Side-chain swaps in a minibinder against a bacterial VWA domain

The target was a VWA domain-containing protein from Ignavibacteriales, and the sequence used may represent a single domain of it. Its binding site was a mostly helical surface, rich in lysine and arginine, with a few hydrophobic, polar and acidic side chains among them.

Target sequence: MKKDYTHISVILDRSGSMNAIKTEVIGGFNSFLEIQQKDEEQATLTLVQFDSANPYEVIHSFKPLKEIPKLTANTFVPRGLTPLLDAIGRGILDVNSFIKTLDKKERPEKVVFVIITDGQENNSREFTKARVTDLIKKKTEKKNWQFVFLSADLNAIEDAKGYGISAKATAGYMSNGFVFHRVFEEASSEVSSYRKSLKDKIELKKDEDK

Starting design, a 70-residue minibinder: GAEDLTDDEKDDLVEGGFLLILLILAVRGKNMSQAEKDRIIAELEAELEATIQKMPAKDQAYVRAEYRKN

In silico complex, binder last:
Amino acid sequence: MKKDYTHISVILDRSGSMNAIKTEVIGGFNSFLEIQQKDEEQATLTLVQFDSANPYEVIHSFKPLKEIPKLTANTFVPRGLTPLLDAIGRGILDVNSFIKTLDKKERPEKVVFVIITDGQENNSREFTKARVTDLIKKKTEKKNWQFVFLSADLNAIEDAKGYGISAKATAGYMSNGFVFHRVFEEASSEVSSYRKSLKDKIELKKDEDK
Amino acid sequence: GAEDLTDDEKDDLVEGGFLLILLILAVRGKNMSQAEKDRIIAELEAELEATIQKMPAKDQAYVRAEYRKN
């Protein structure tokens, strides 16, 4: 494996309910991206957007992090329902499959999934909760992949815990868009520390810890 | 042989099998001629069988059962 190389896979909910926080999501993603692009460590980024009209649209695939453009109101246009389990499950399978096509010395040492949603699962056809839970558990336990779940919806946060995502890697500041923006900044700081090998896990602070 | 695989390699084979199953299901739903679908699916099923043959026996049974559900 290649030391100091992190792959970041962003699974971005594009369902219609995301319109209510569209500006916050665009701003948060772009702030996350800018912070990550300043780090010296090698990184590639996959960006997937999902909704019921296109349940798994790959926008960028293993693209060098410094080459990723900002998200805009024209490139993030929410619609439809939320096939969240299909997006996560397919994302794990696709990232792992692509990494296995690389020579072992070129593989990223670190893999981080950042899942961004404001809604509950309601449209998946291919992956069950049990299968996604098994995938997340296997990758976390056997490969130390990190799964970060960001949502404005407390019910979606409870569902993420049910998928086997660490409660410490989930964040839900559900009161308004300003709180949601702080979650992106905190996630970006933790991902940066993880990429620099300053931490071996990504952990987000809860409101009660402030 | 299958008995020489690490746990990670076993998981990779099973996950690769699931990805091939998803690909077959996607082709079935595409708007193209039946002759073209049949050819593509036959190639994917051959690849799925080759992948299954690398697995331990219980994983083979598991992946075959998942394919039969679809």

All structures and binding outcomes described here were predicted computationally, and none was measured in an assay.

The starting binder met the target mainly through its first helix. Its Asp8, Asp11, Asp12 and Glu15 formed salt bridges with target lysines, and its Leu22 lay against a target loop. From the third helix, Glu66 paired with target Arg131.

The L25R swap, in the binder's first helix, was predicted to enhance affinity. Leu25 had made no steady contact with the target, whereas the longer, positively charged arginine formed a salt bridge with Glu126 in the target loop. This variant became the running best.

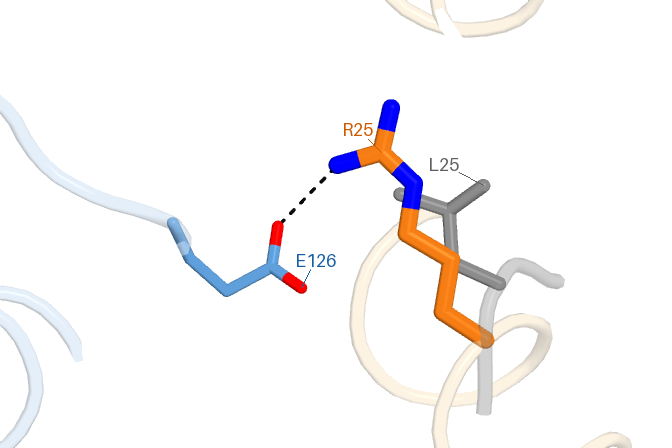
Close-up of L25R with target Glu126, showing the old side chain in gray, the new one in orange and the target residue in blue. Here and below, any dashes link polar atoms that lie close in one sampled model; the text counts only contacts that most of the models share.

With L22F, the modelled binder was looser than the running best. Leu22 had rested against target Glu126 and Phe127, and phenylalanine kept both contacts while adding Leu93. The contacts alone did not explain the loss, and leucine was retained.

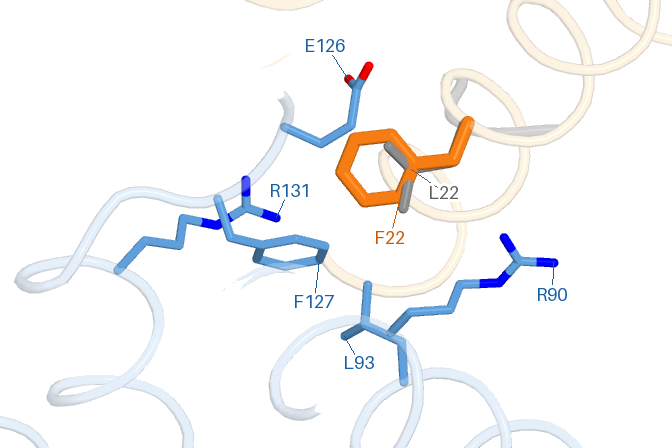
Close-up of L22F with target Arg90, Leu93, Glu126, Phe127 and Arg131.

F18E left the binder's predicted hold on the target far tighter. Phe18, midway along the contact face, had lain against target Leu93, Phe127 and Arg131. Glutamate exchanged that packing for a salt bridge with Arg131, suggesting that complementing the arginine's charge was worth more than covering its hydrophobic neighbours. The swap was carried forward with L25R.

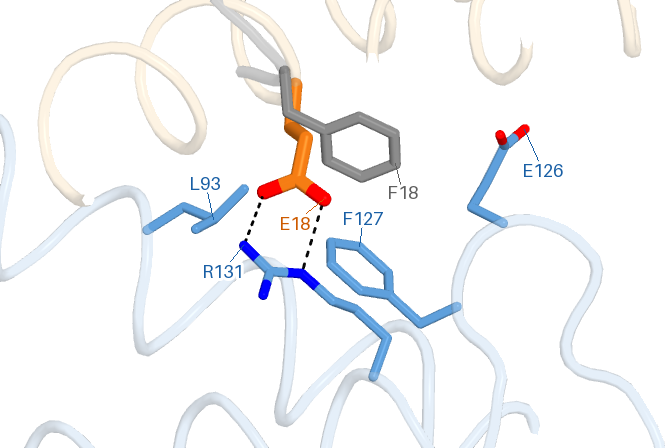
Close-up of F18E with target Leu93, Glu126, Phe127 and Arg131.

Variant D11V showed a computed loss in affinity. Asp11 had formed salt bridges with target Lys138 and Lys142. Valine still touched Lys138 but could pair with neither charge, and the bridge from binder Asp8 to target Lys143 also disappeared. The missing ion pairs probably accounted for the loss, and Asp11 stayed.

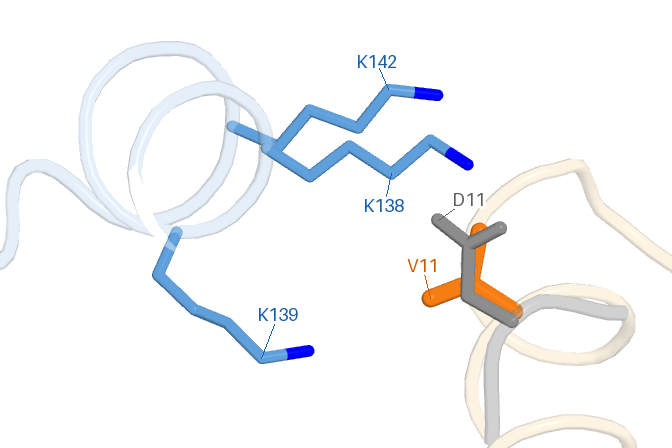
Close-up of D11V with target Lys138, Lys139 and Lys142.

Once E15H was introduced, binding was expected to fall far below that of the running best. Histidine preserved the packing of Glu15 against target Leu93 and Leu135, but lost its hydrogen bond to Asn96 and salt bridge with Lys139. Binder Asp11 also ceased to lean on target Lys138. The carboxylate thus appeared to supply much of this position's value, and Glu15 was kept.

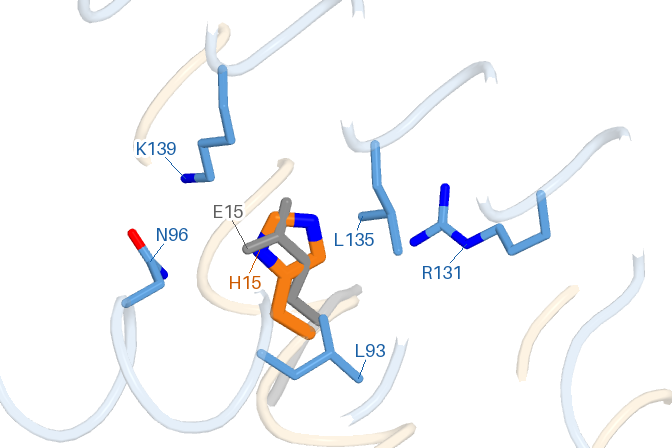
Close-up of E15H with target Leu93, Asn96, Arg131, Leu135 and Lys139.

The prediction for L19Y was reduced affinity. Leu19 had touched target Arg90, while tyrosine lay against Leu93, Asp94 and Ser97 and hydrogen-bonded to Asp94. Elsewhere, binder Asp8 lost its bridge to target Lys143, and binder Asp12 its hydrogen bond to target Asn96. Accommodating the ring may have shifted the helix, and the swap was dropped.

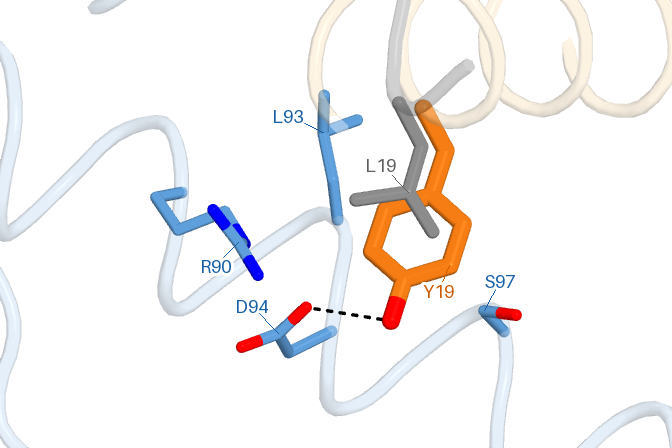
Close-up of L19Y with target Arg90, Leu93, Asp94 and Ser97.

E18A gave a binder modelled as far looser than the running best. Alanine lost the salt bridge with target Arg131 and only grazed Leu93, and a new contact between binder Leu19 and target Asp94 did not compensate. This implied that F18E had helped by supplying a charge rather than merely removing bulk. Glu18 remained.

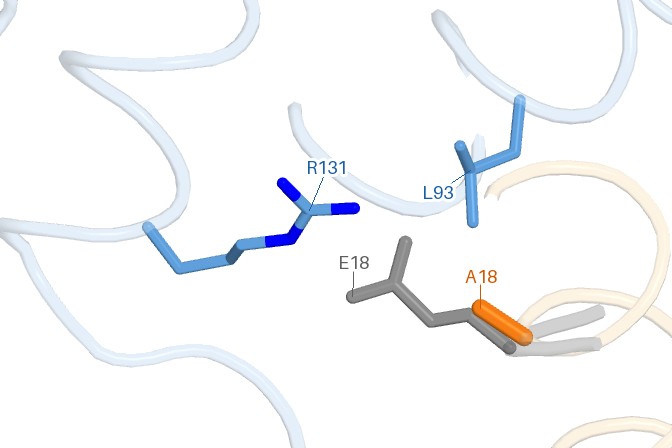
Close-up of E18A with target Leu93 and Arg131.

D12K left the predicted hold far weaker and was discarded. Asp12 had hydrogen-bonded to target Asn96 and lain against Lys100, with which it formed a salt bridge. The variant could not be placed on the target with confidence, so its contacts were unknown, although repulsion from the nearby target lysines was a plausible cause.

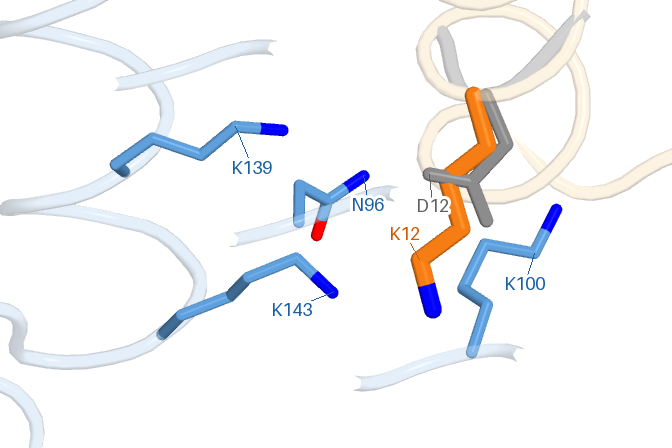
Close-up of D12K, laid onto the earlier design's pose, with target Asn96, Lys100, Lys139 and Lys143.

Variant L22F, now made with Glu18 present, again brought a computed loss in affinity. The ring added target Arg90 and Leu93 to leucine's contacts with Glu126 and Phe127. Touching more of the target evidently did not ensure a better fit, and Leu22 stayed.

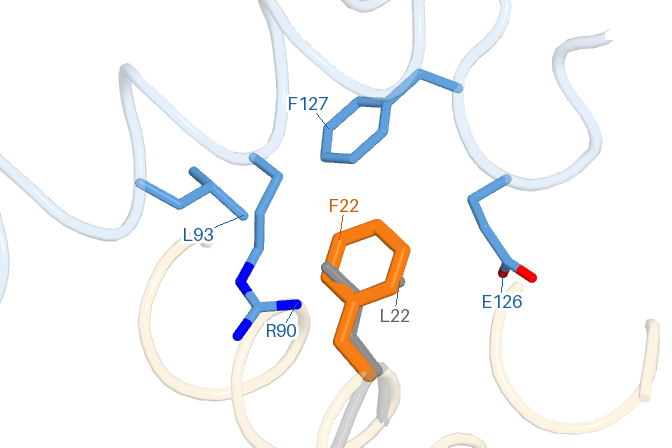
Close-up of L22F with target Arg90, Leu93, Glu126 and Phe127.

With L19H, binding was expected to decrease. Histidine replaced leucine's contact with target Arg90 by packing against Leu93, Asp94 and Ser97, hydrogen-bonding to the latter two. Binder Leu22 picked up the Arg90 contact, but binder Asp12 lost its hydrogen bond to target Asn96. Tyrosine had cost the same bond, suggesting that rings here disturbed the neighbouring interface. Leu19 was retained.

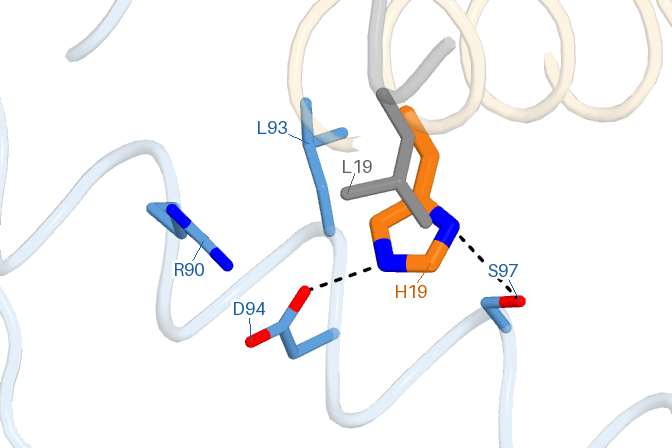
Close-up of L19H with target Arg90, Leu93, Asp94 and Ser97.

A26D was predicted to raise affinity. Ala26, toward the far end of the first helix, had had no lasting partner on the target. Aspartate formed a salt bridge with target Arg90, and binder Leu22 now also rested against that arginine, perhaps because the ion pair steadied it. The swap joined L25R and F18E in the running best.

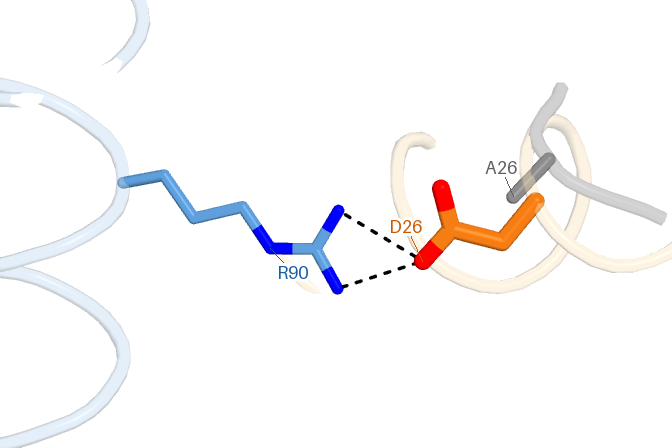
Close-up of A26D with target Arg90.

The binder carrying E18Y was modelled as looser than this new running best. Tyrosine lay against target Phe127 and Arg131 and hydrogen-bonded to Arg131 and the Glu126 backbone. Binder Tyr62 and Glu66 gained a hydrogen bond and a salt bridge, respectively, with Arg131, while binder Leu19 replaced Leu22 against target Arg90. Together these apparently fell short of the lost Glu18 salt bridge, and glutamate stayed.

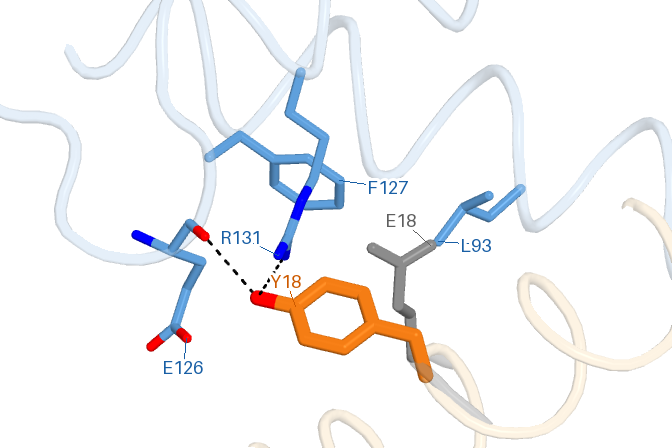
Close-up of E18Y with target Leu93, Glu126, Phe127 and Arg131.

L22R loosened the computed hold and was set aside. Arginine kept leucine's contacts with target Arg90, Glu126 and Phe127, adding a salt bridge to Glu126 and a hydrogen bond to its backbone. Binder Leu19 also came against Arg90. These gains did not explain the result, though a positive charge so near Arg90 may have been costly.

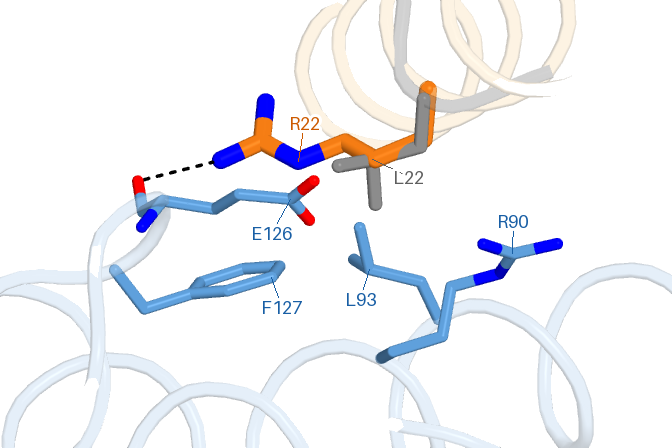
Close-up of L22R with target Arg90, Leu93, Glu126 and Phe127.

Variant D12E showed about the same predicted affinity as the running best. Glutamate preserved the hydrogen bond to target Asn96 and the salt bridge with Lys100, and its longer side chain lay along Lys100 and paired with Lys139 and Lys143 as well. The charge seemed to matter more than the reach, and Asp12 was left in place.

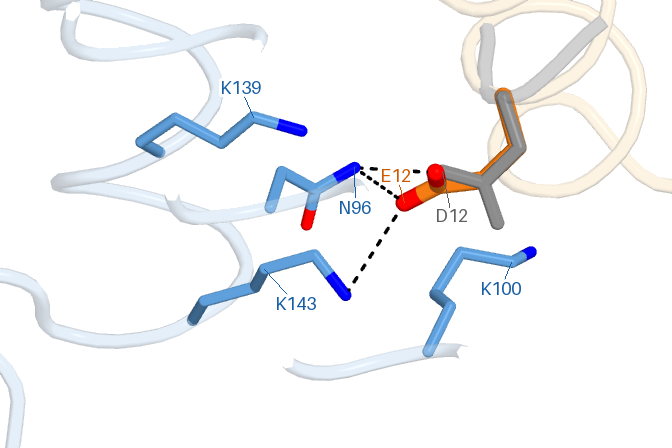
Close-up of D12E with target Asn96, Lys100, Lys139 and Lys143.

After the E18R swap, binding was expected to drop sharply. Glu18 had paired with target Arg131, whereas no reliable arrangement of the complex emerged for the variant. Repulsion between the two arginines was a likely explanation, and the swap was not kept.

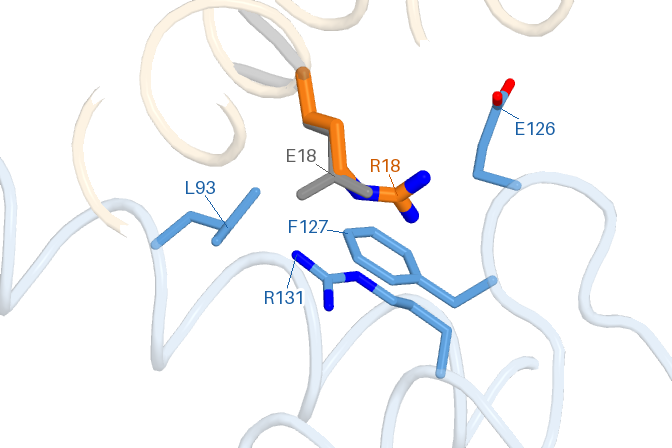
Close-up of E18R, laid onto the earlier design's pose, with target Leu93, Glu126, Phe127 and Arg131.

L19M was predicted to lower affinity. In the running best, Leu19 lay against target Leu93, and methionine did the same, so the contacts offered no explanation. Leucine was retained.

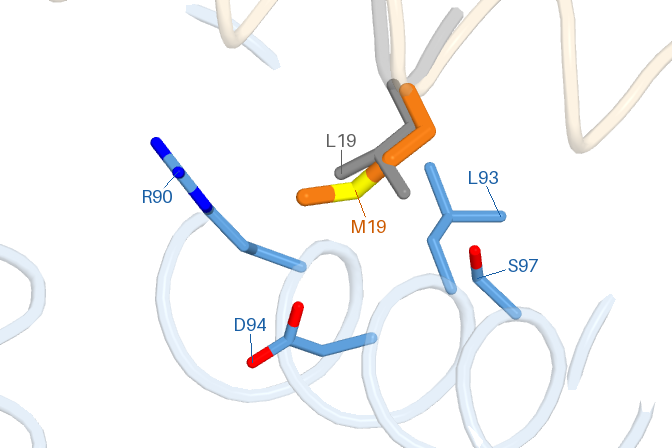
Close-up of L19M with target Arg90, Leu93, Asp94 and Ser97.

The best design overall combined F18E, L25R and A26D. It ranked far above the starting design in predicted binding, and its interface was modelled with confidence.

Final sequence: GAEDLTDDEKDDLVEGGELLILLIRDVRGKNMSQAEKDRIIAELEAELEATIQKMPAKDQAYVRAEYRKN

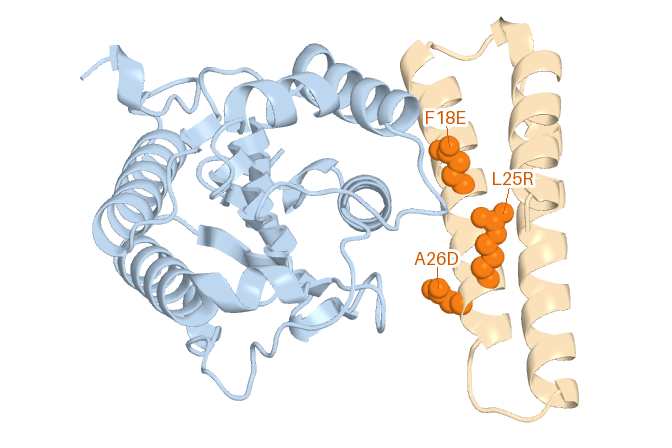
The whole final complex, with the target in pale blue, the binder in pale orange and the side chains changed by F18E, L25R and A26D as orange spheres.

Taken together, the predictions favored a binder helix with an acidic face matched to the target's basic side chains. The largest losses came from removing the charge of Glu15, which met target Asn96 and Lys139, removing or reversing that of Glu18, which met Arg131, and reversing that of Asp12, which met Asn96 and Lys100. Either acid served at position 12, while glutamate outranked the aromatic, small and basic alternatives at 18. Binder Asp11 and Asp26 extended the pattern, the former to target Lys138 and Lys142 and the latter to Arg90. Binder Asp8 paired with target Lys100 and Lys143, although it was never varied.

A positive charge was favored at binder position 25, opposite target Glu126. Leucine was preferred at positions 19 and 22, over the patch formed by target Arg90, Leu93, Glu126 and Phe127. The predictions argued against basic residues at 12, 18 and 22, rings at 19 and 22, methionine at 19, and giving up an established salt bridge for additional packing.